The target is the probable polyketide biosynthesis zinc-dependent hydrolase BaeB.

Target sequence: MRIRANNPSPMTLTGTNTYVLTSRDDTAAVIVDPGPELAEHRERFLAEVGDRRLAGIVLTHQHADHSEMLGSVADWAPEVPVYAVLDRFARHTPPVADGDRIVFGDDPLDVIEVVATPGHTGDSISLLHDGVLYSGDTILGEGTTIVTHPEGSLGDYLVSLDRLRELYDSGAYARIEPAHGPTIDSPAEVIDHYRDHRRERIAQVRAALEQGATTAAEVCDIVYHDVDPRVRGAAEQIVRAQLSYLGALSPDDA

Starting nanobody, numbered sequentially along the chain: EVQLVESGGRLVRTGGSLRLSCAASGFPFGFWPMGWFRQAPGKEREVVAAIGHDGSSTWHADSVKGRFTISRDNAKNTVYLQMNSLKPEDTAVYYCAAIEGLHPGGPIPDYWGQGTQVTVSS

Computed backbone of the complex, before any changes:
Amino acid sequence: MRIRANNPSPMTLTGTNTYVLTSRDDTAAVIVDPGPELAEHRERFLAEVGDRRLAGIVLTHQHADHSEMLGSVADWAPEVPVYAVLDRFARHTPPVADGDRIVFGDDPLDVIEVVATPGHTGDSISLLHDGVLYSGDTILGEGTTIVTHPEGSLGDYLVSLDRLRELYDSGAYARIEPAHGPTIDSPAEVIDHYRDHRRERIAQVRAALEQGATTAAEVCDIVYHDVDPRVRGAAEQIVRAQLSYLGALSPDDA
Amino acid sequence: EVQLVESGGRLVRTGGSLRLSCAASGFPFGFWPMGWFRQAPGKEREVVAAIGHDGSSTWHADSVKGRFTISRDNAKNTVYLQMNSLKPEDTAVYYCAAIEGLHPGGPIPDYWGQGTQVTVSS
Repeated sequence: MRIRANNPSPMTLTGTNTYVLTSRDDTAAVIVDPGPELAEHRERFLAEVGDRRLAGIVLTHQHADHSEMLGSVADWAPEVPVYAVLDRFARHTPPVADGDRIVFGDDPLDVIEVVATPGHTGDSISLLHDGVLYSGDTILGEGTTIVTHPEGSLGDYLVSLDRLRELYDSGAYARIEPAHGPTIDSPAEVIDHYRDHRRERIAQVRAALEQGATTAAEVCDIVYHDVDPRVRGAAEQIVRAQLSYLGALSPDDA
Repeated sequence: EVQLVESGGRLVRTGGSLRLSCAASGFPFGFWPMGWFRQAPGKEREVVAAIGHDGSSTWHADSVKGRFTISRDNAKNTVYLQMNSLKPEDTAVYYCAAIEGLHPGGPIPDYWGQGTQVTVSS
């Protein structure tokens, strides 16, 4: 069950999606990405949990529009395990890693499988459950994911996309539920589009280097020409990720 | 090949109205957030409005809030900017953009149109 937070902004446009997953016998629930610290949002996802045992909370990555609600978790779910890659978010359980299985019910299918998908952030994970991939910000229902240096890694991101495409091709999931935007019913097409977009941007960066650009700022002037100064720094961080991937990031830009 | 083609810019008087259009092709338009930007003479290009992929979420800069409205028609691959109560300060080249990502300072454009000139006379 998708519950969208009322946090629209230039960063979130449509708002952050929280998911409530239920066990086969409908007695237990898990929350994926509890979202921003908004009382109305918490009330809505707790109402969806209802009388079920809250078996866990899973965080796909550290960003505040997914994790901020955990700041008050001791008040609204004090004994509930929180599953996350980063130790500072994990509660009542060790941090999770690639391949871990979160068991939340009595049925053999009441399992969430953790898939490490770093790139957007180093701690980014995706979750497999019941033929659905919960992708966090690794794949969005609209637009493309921002990948910056040093918080993210374009190299890791492309490997993660390849891994998610292989899982799709093997039948591990049929649709994607992203942290922003609508359900993706065509995972292969969206993953291929994401890869093609990255290849195009990399080609533009290569062309800028061939024209004599040597710094992230110079490459940014060519690739992201005429951007608003307020976002120029973020655009340069994206360019630094692309230069790092190409092995062309200078020490002064690192 | 991605193409964004703006149209509708012209000379209008203060207090007038104008609708800009942007026809998009060469990418999955219904999947992409879109924005309108403007650049006045001697100024940096600035974001005016943004709209989510399905049109259900919009954002407008404070300088235009209540006067300008962004909208989209995914069946026609077109994004619009309805501009009301125009002021001389709104004089600029207006650019359509497909948005790659979002940052606290605003959207980060991926593809740009060529621009359309809006001139607001006293």

All structures and outcomes here are computed predictions, and none has been tested experimentally.

The F31I variant is predicted to bind less tightly than the starting design. The binder's Phe31, in CDR1, rests against target Gly141, Glu142, Gly143, Val190 and Tyr194, with a backbone hydrogen bond to Gly143. The isoleucine candidate cannot be placed reliably, so it is only an inference that this surface needs a broad ring.

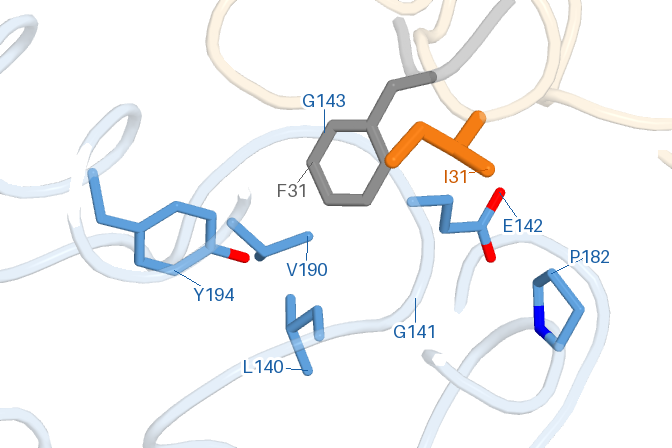
F31I near target Gly143, Val190 and Tyr194, with the old side chain gray, the new one orange and target residues blue. These views use one predicted model apiece and draw its polar contacts as dashes; a bond that most other predictions lack is treated as absent in the text.

The thing to know about S56D is that it leaves predicted binding about the same. Ser56 in CDR2 only grazes target Thr14, and the aspartate candidate has no dependable structure to interpret. Serine stays.

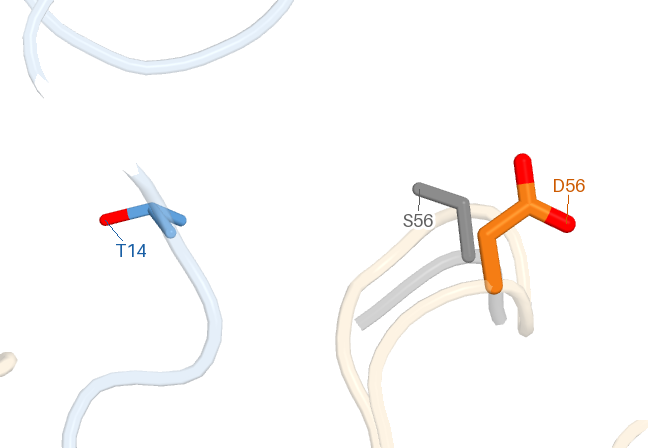
S56D beside target Thr14.

For F31L, predicted affinity falls. As with isoleucine, the binding geometry is uncertain. Both replacements are hydrophobic, which suggests that greasiness alone cannot stand in for the phenylalanine ring.

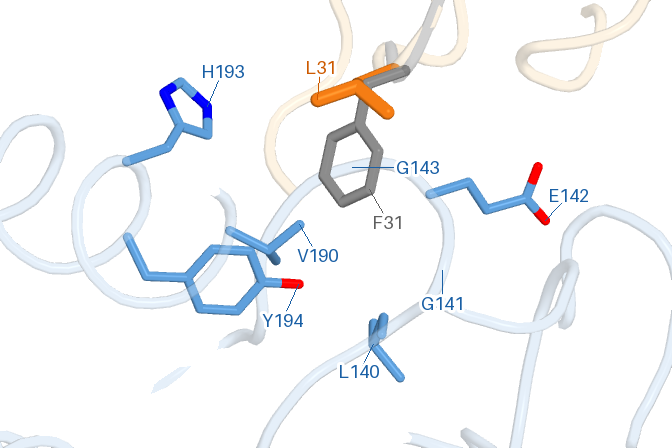
F31L near target Gly143, Val190 and Tyr194.

The S57Y candidate is expected to bind about as tightly as the starting design. Ser57 in CDR2 contacts target Thr14, while tyrosine also reaches Pro8, Ser9, Pro10 and Leu13. The binder's Val47 gains a backbone hydrogen bond to target Asp228 too. These additions bring no clear benefit, and the mutation is not kept.

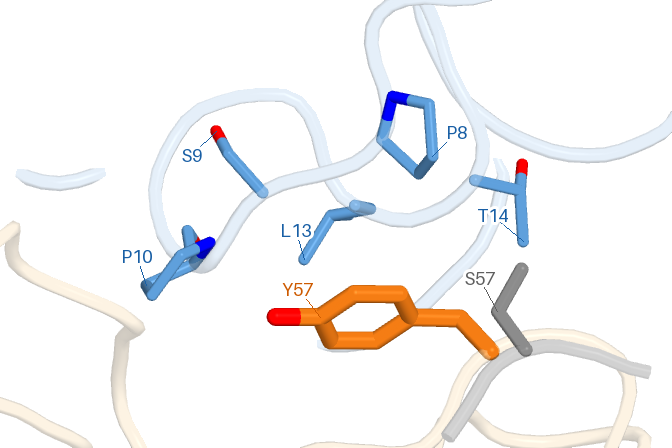
S57Y with target Pro8, Ser9, Pro10, Leu13 and Thr14.

G105L strengthens the modelled interaction and enters the working design. Both glycine and leucine at this CDR3 position merely brush target Arg230 and Val231, so direct contact does not explain the gain. The binder's His103 picks up target Ile146, and replacing a flexible glycine may help settle the loop.

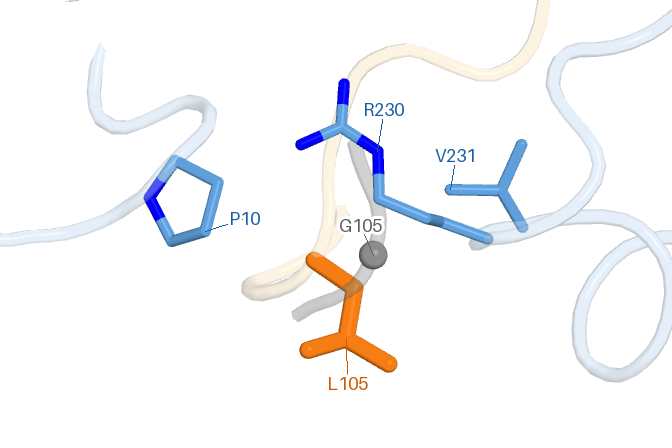
G105L near target Pro10, Arg230 and Val231.

With H53N, predicted affinity rises, and this mutation is carried forward too. His53 in CDR2 lies against target Glu142 and Pro182 and hydrogen bonds to Glu142 through both backbone and side chain. Asparagine keeps the packing and the backbone bond, but its side chain bonds to the backbone of target Gly141 instead. A compact amide may suit this loop's exposed peptide groups better.

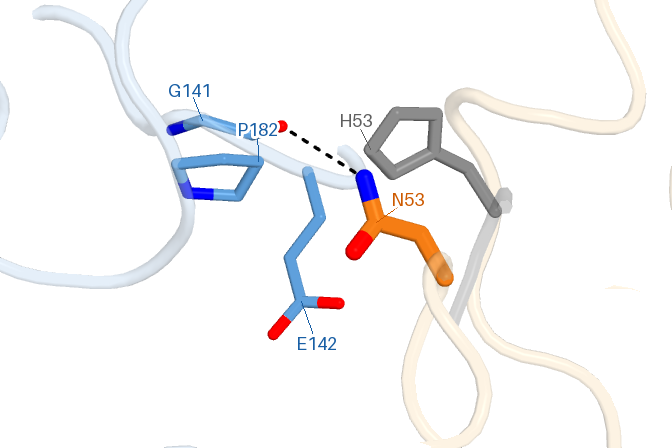
H53N with target Gly141, Glu142 and Pro182.

The G52A candidate is predicted to bind about as tightly as the working design. Gly52 in CDR2 hardly reaches target Leu13 and Glu142. Alanine's methyl group meets Leu13, but the binder's Pro33 loses that same contact, perhaps an even trade. Glycine stays.

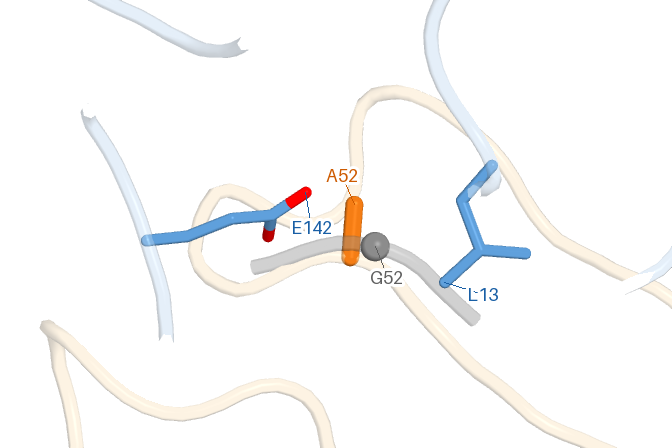
G52A beside target Leu13 and Glu142.

What L102V does is weaken the predicted interaction. Leu102 in CDR3 sits against target Pro10, Met11 and Leu13, whereas valine meets Met11 and Thr12. The shorter, beta-branched side chain probably covers this hydrophobic patch less well, and a new contact between binder Phe31 and target His193 does not make up the difference.

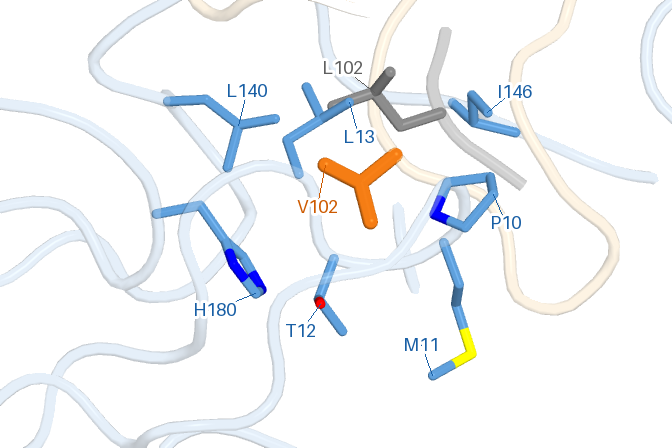
L102V with target Pro10, Met11, Thr12 and Leu13.

For L102I, computed affinity also falls. Of leucine's target partners, only Met11 remains. Isoleucine is the same size as leucine, so the likely problem is shape, with branching next to the backbone limiting its reach. Leu102 stays.

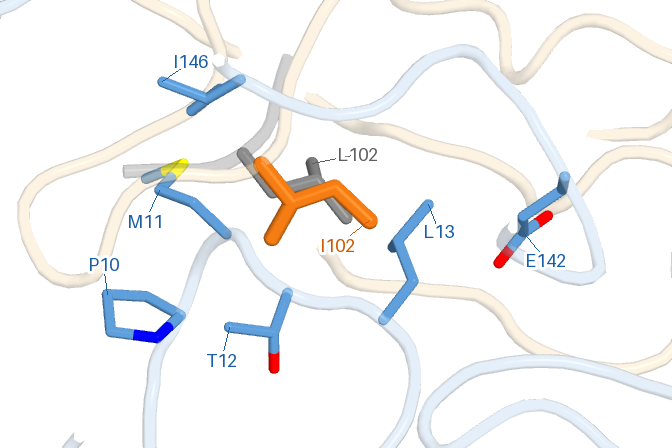
L102I near target Pro10, Met11 and Leu13.

The W59Y candidate is expected to bind about as well as the working design. Either ring at this CDR2 position rests on target Pro10, a common pairing of aromatic and proline. Elsewhere, binder Leu102 gains target Thr12 while binder Pro33 loses target Leu13. Tryptophan is retained.

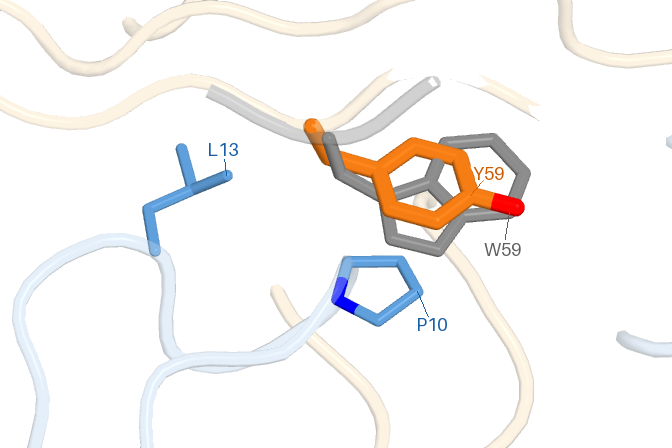
W59Y beside target Pro10 and Leu13.

F31W leaves the modelled interaction about as strong as before. Tryptophan keeps target Gly141, Glu142, Val190 and the backbone bond to Gly143, exchanges Tyr194 for Ile184, and adds a side-chain hydrogen bond to the Gly143 backbone. Contact with target Leu13 passes from binder Pro33 to Ala50. Set beside the aliphatic replacements, this points to an aromatic preference, and Phe31 stays.

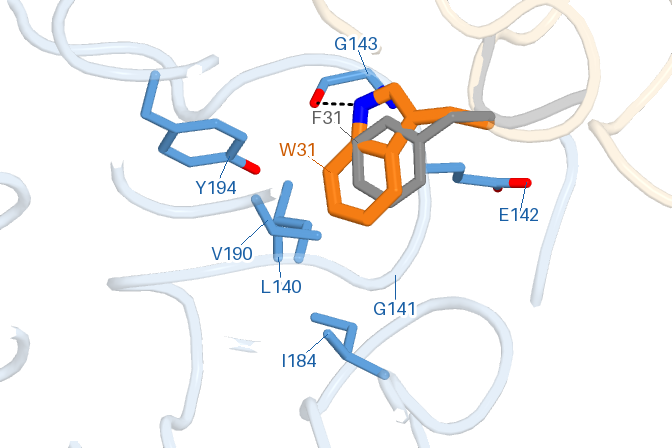
F31W with target Gly143, Ile184, Val190 and Tyr194.

For L105I, predicted affinity drops. Isoleucine settles against target Val231, which leucine only skims, and binder Leu102 gains target Thr12 and His180. However, binder Pro104 loses target Met11. Beta-branching may shift CDR3 unfavorably despite the added contacts, and the working design keeps Leu105.

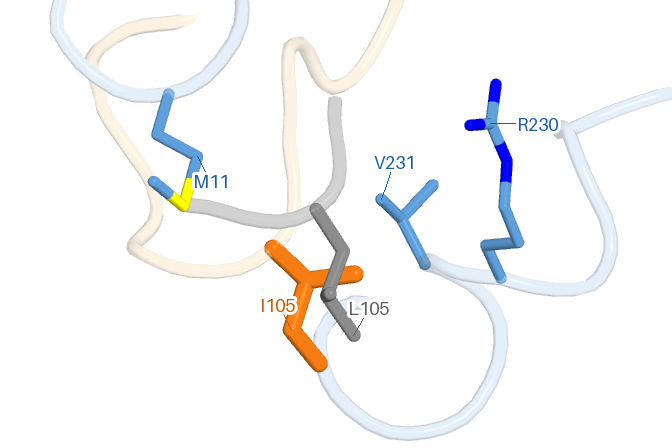
L105I near target Met11, Arg230 and Val231.

The I108M candidate is predicted to bind far less tightly than the working design. Ile108 in CDR3 nestles against target Tyr224 and Val231. With methionine there is no trustworthy arrangement of the complex to inspect, but a longer, more flexible chain plausibly fits this hydrophobic spot poorly. Isoleucine stays.

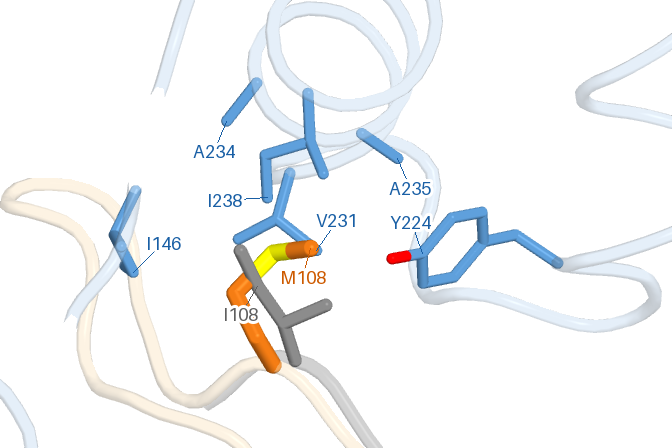
I108M with target Tyr224, Val231, Ala234 and Ile238.

The thing to know about P33I is that it greatly strengthens the predicted interaction, so it joins the working design. Pro33 in CDR1 touches target Leu13, Glu142 and Gly143, and isoleucine keeps only the latter two. Around it, binder Asn53 gains a hydrogen bond to the target's Gly143 backbone, and binder Ser57 gains one to target Glu142. Binder Phe31 loses its backbone bond to Gly143 and takes over contact with target His193 from binder Pro28 and Trp32. Removing proline's backbone constraint may let CDR1 and CDR2 reseat together.

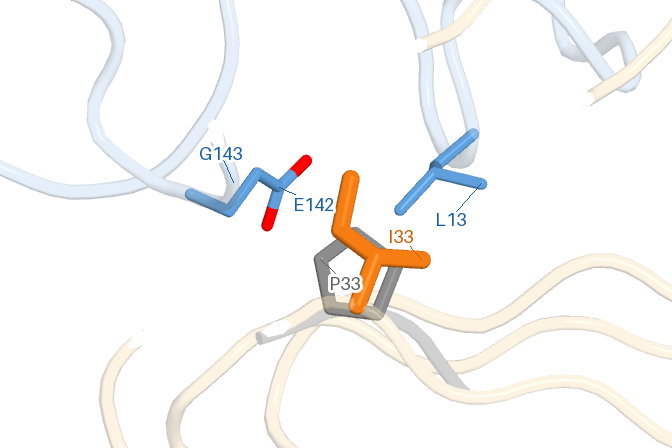
P33I beside target Leu13, Glu142 and Gly143.

With H103L, computed affinity falls. His103 in CDR3 contacts target Ala234. Leucine keeps that and adds target Ile146 and Val231, while binder Ile108 gains target Ala235. The contacts do not account for the loss, and histidine stays.

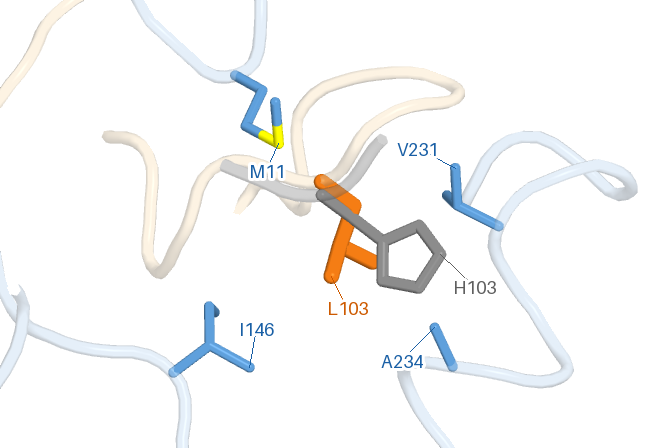
H103L with target Ile146, Val231 and Ala234.

The best design overall is P33I/H53N/G105L, which has a confidently modelled interface and is predicted to bind far better than the start.

Final sequence: EVQLVESGGRLVRTGGSLRLSCAASGFPFGFWIMGWFRQAPGKEREVVAAIGNDGSSTWHADSVKGRFTISRDNAKNTVYLQMNSLKPEDTAVYYCAAIEGLHPLGPIPDYWGQGTQVTVSS

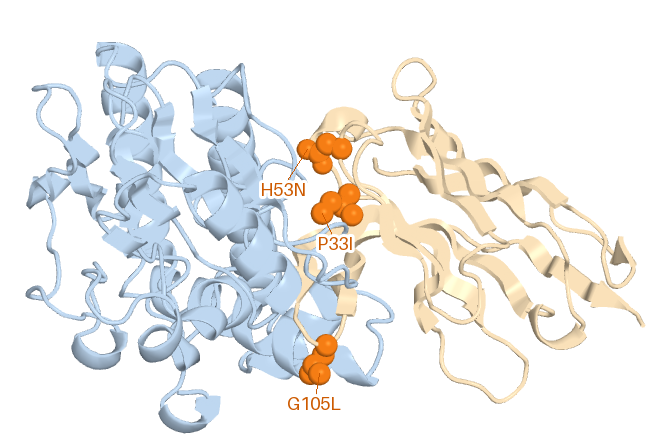
The whole final complex, with the target pale blue, the binder pale orange and the P33I/H53N/G105L side chains as orange spheres.

Against BaeB, the predictions favor an aromatic residue at binder position 31, which ends up against the target helix at Glu189, Val190 and His193. Along the target's Glu142 and Gly143, they favor isoleucine at 33 and asparagine at 53, with binder Ser57 supplying another hydrogen bond. The target loop from Pro8 to Leu13 suits an aromatic at 59 and leucine at 102.

In the rest of CDR3, the models favor histidine at 103, leucine at 105 and especially isoleucine at 108, against target Tyr224, Val231 and Ala234. Binder Glu100 and Asp110 form salt bridges with target Arg201, so acids look appropriate there, though neither is varied.

The predictions argue against aliphatic replacements at 31, beta-branching at 102 or 105, leucine at 103 and methionine at 108. Extra contacts alone are a poor guide here, since several candidates gain them with no rise in predicted affinity.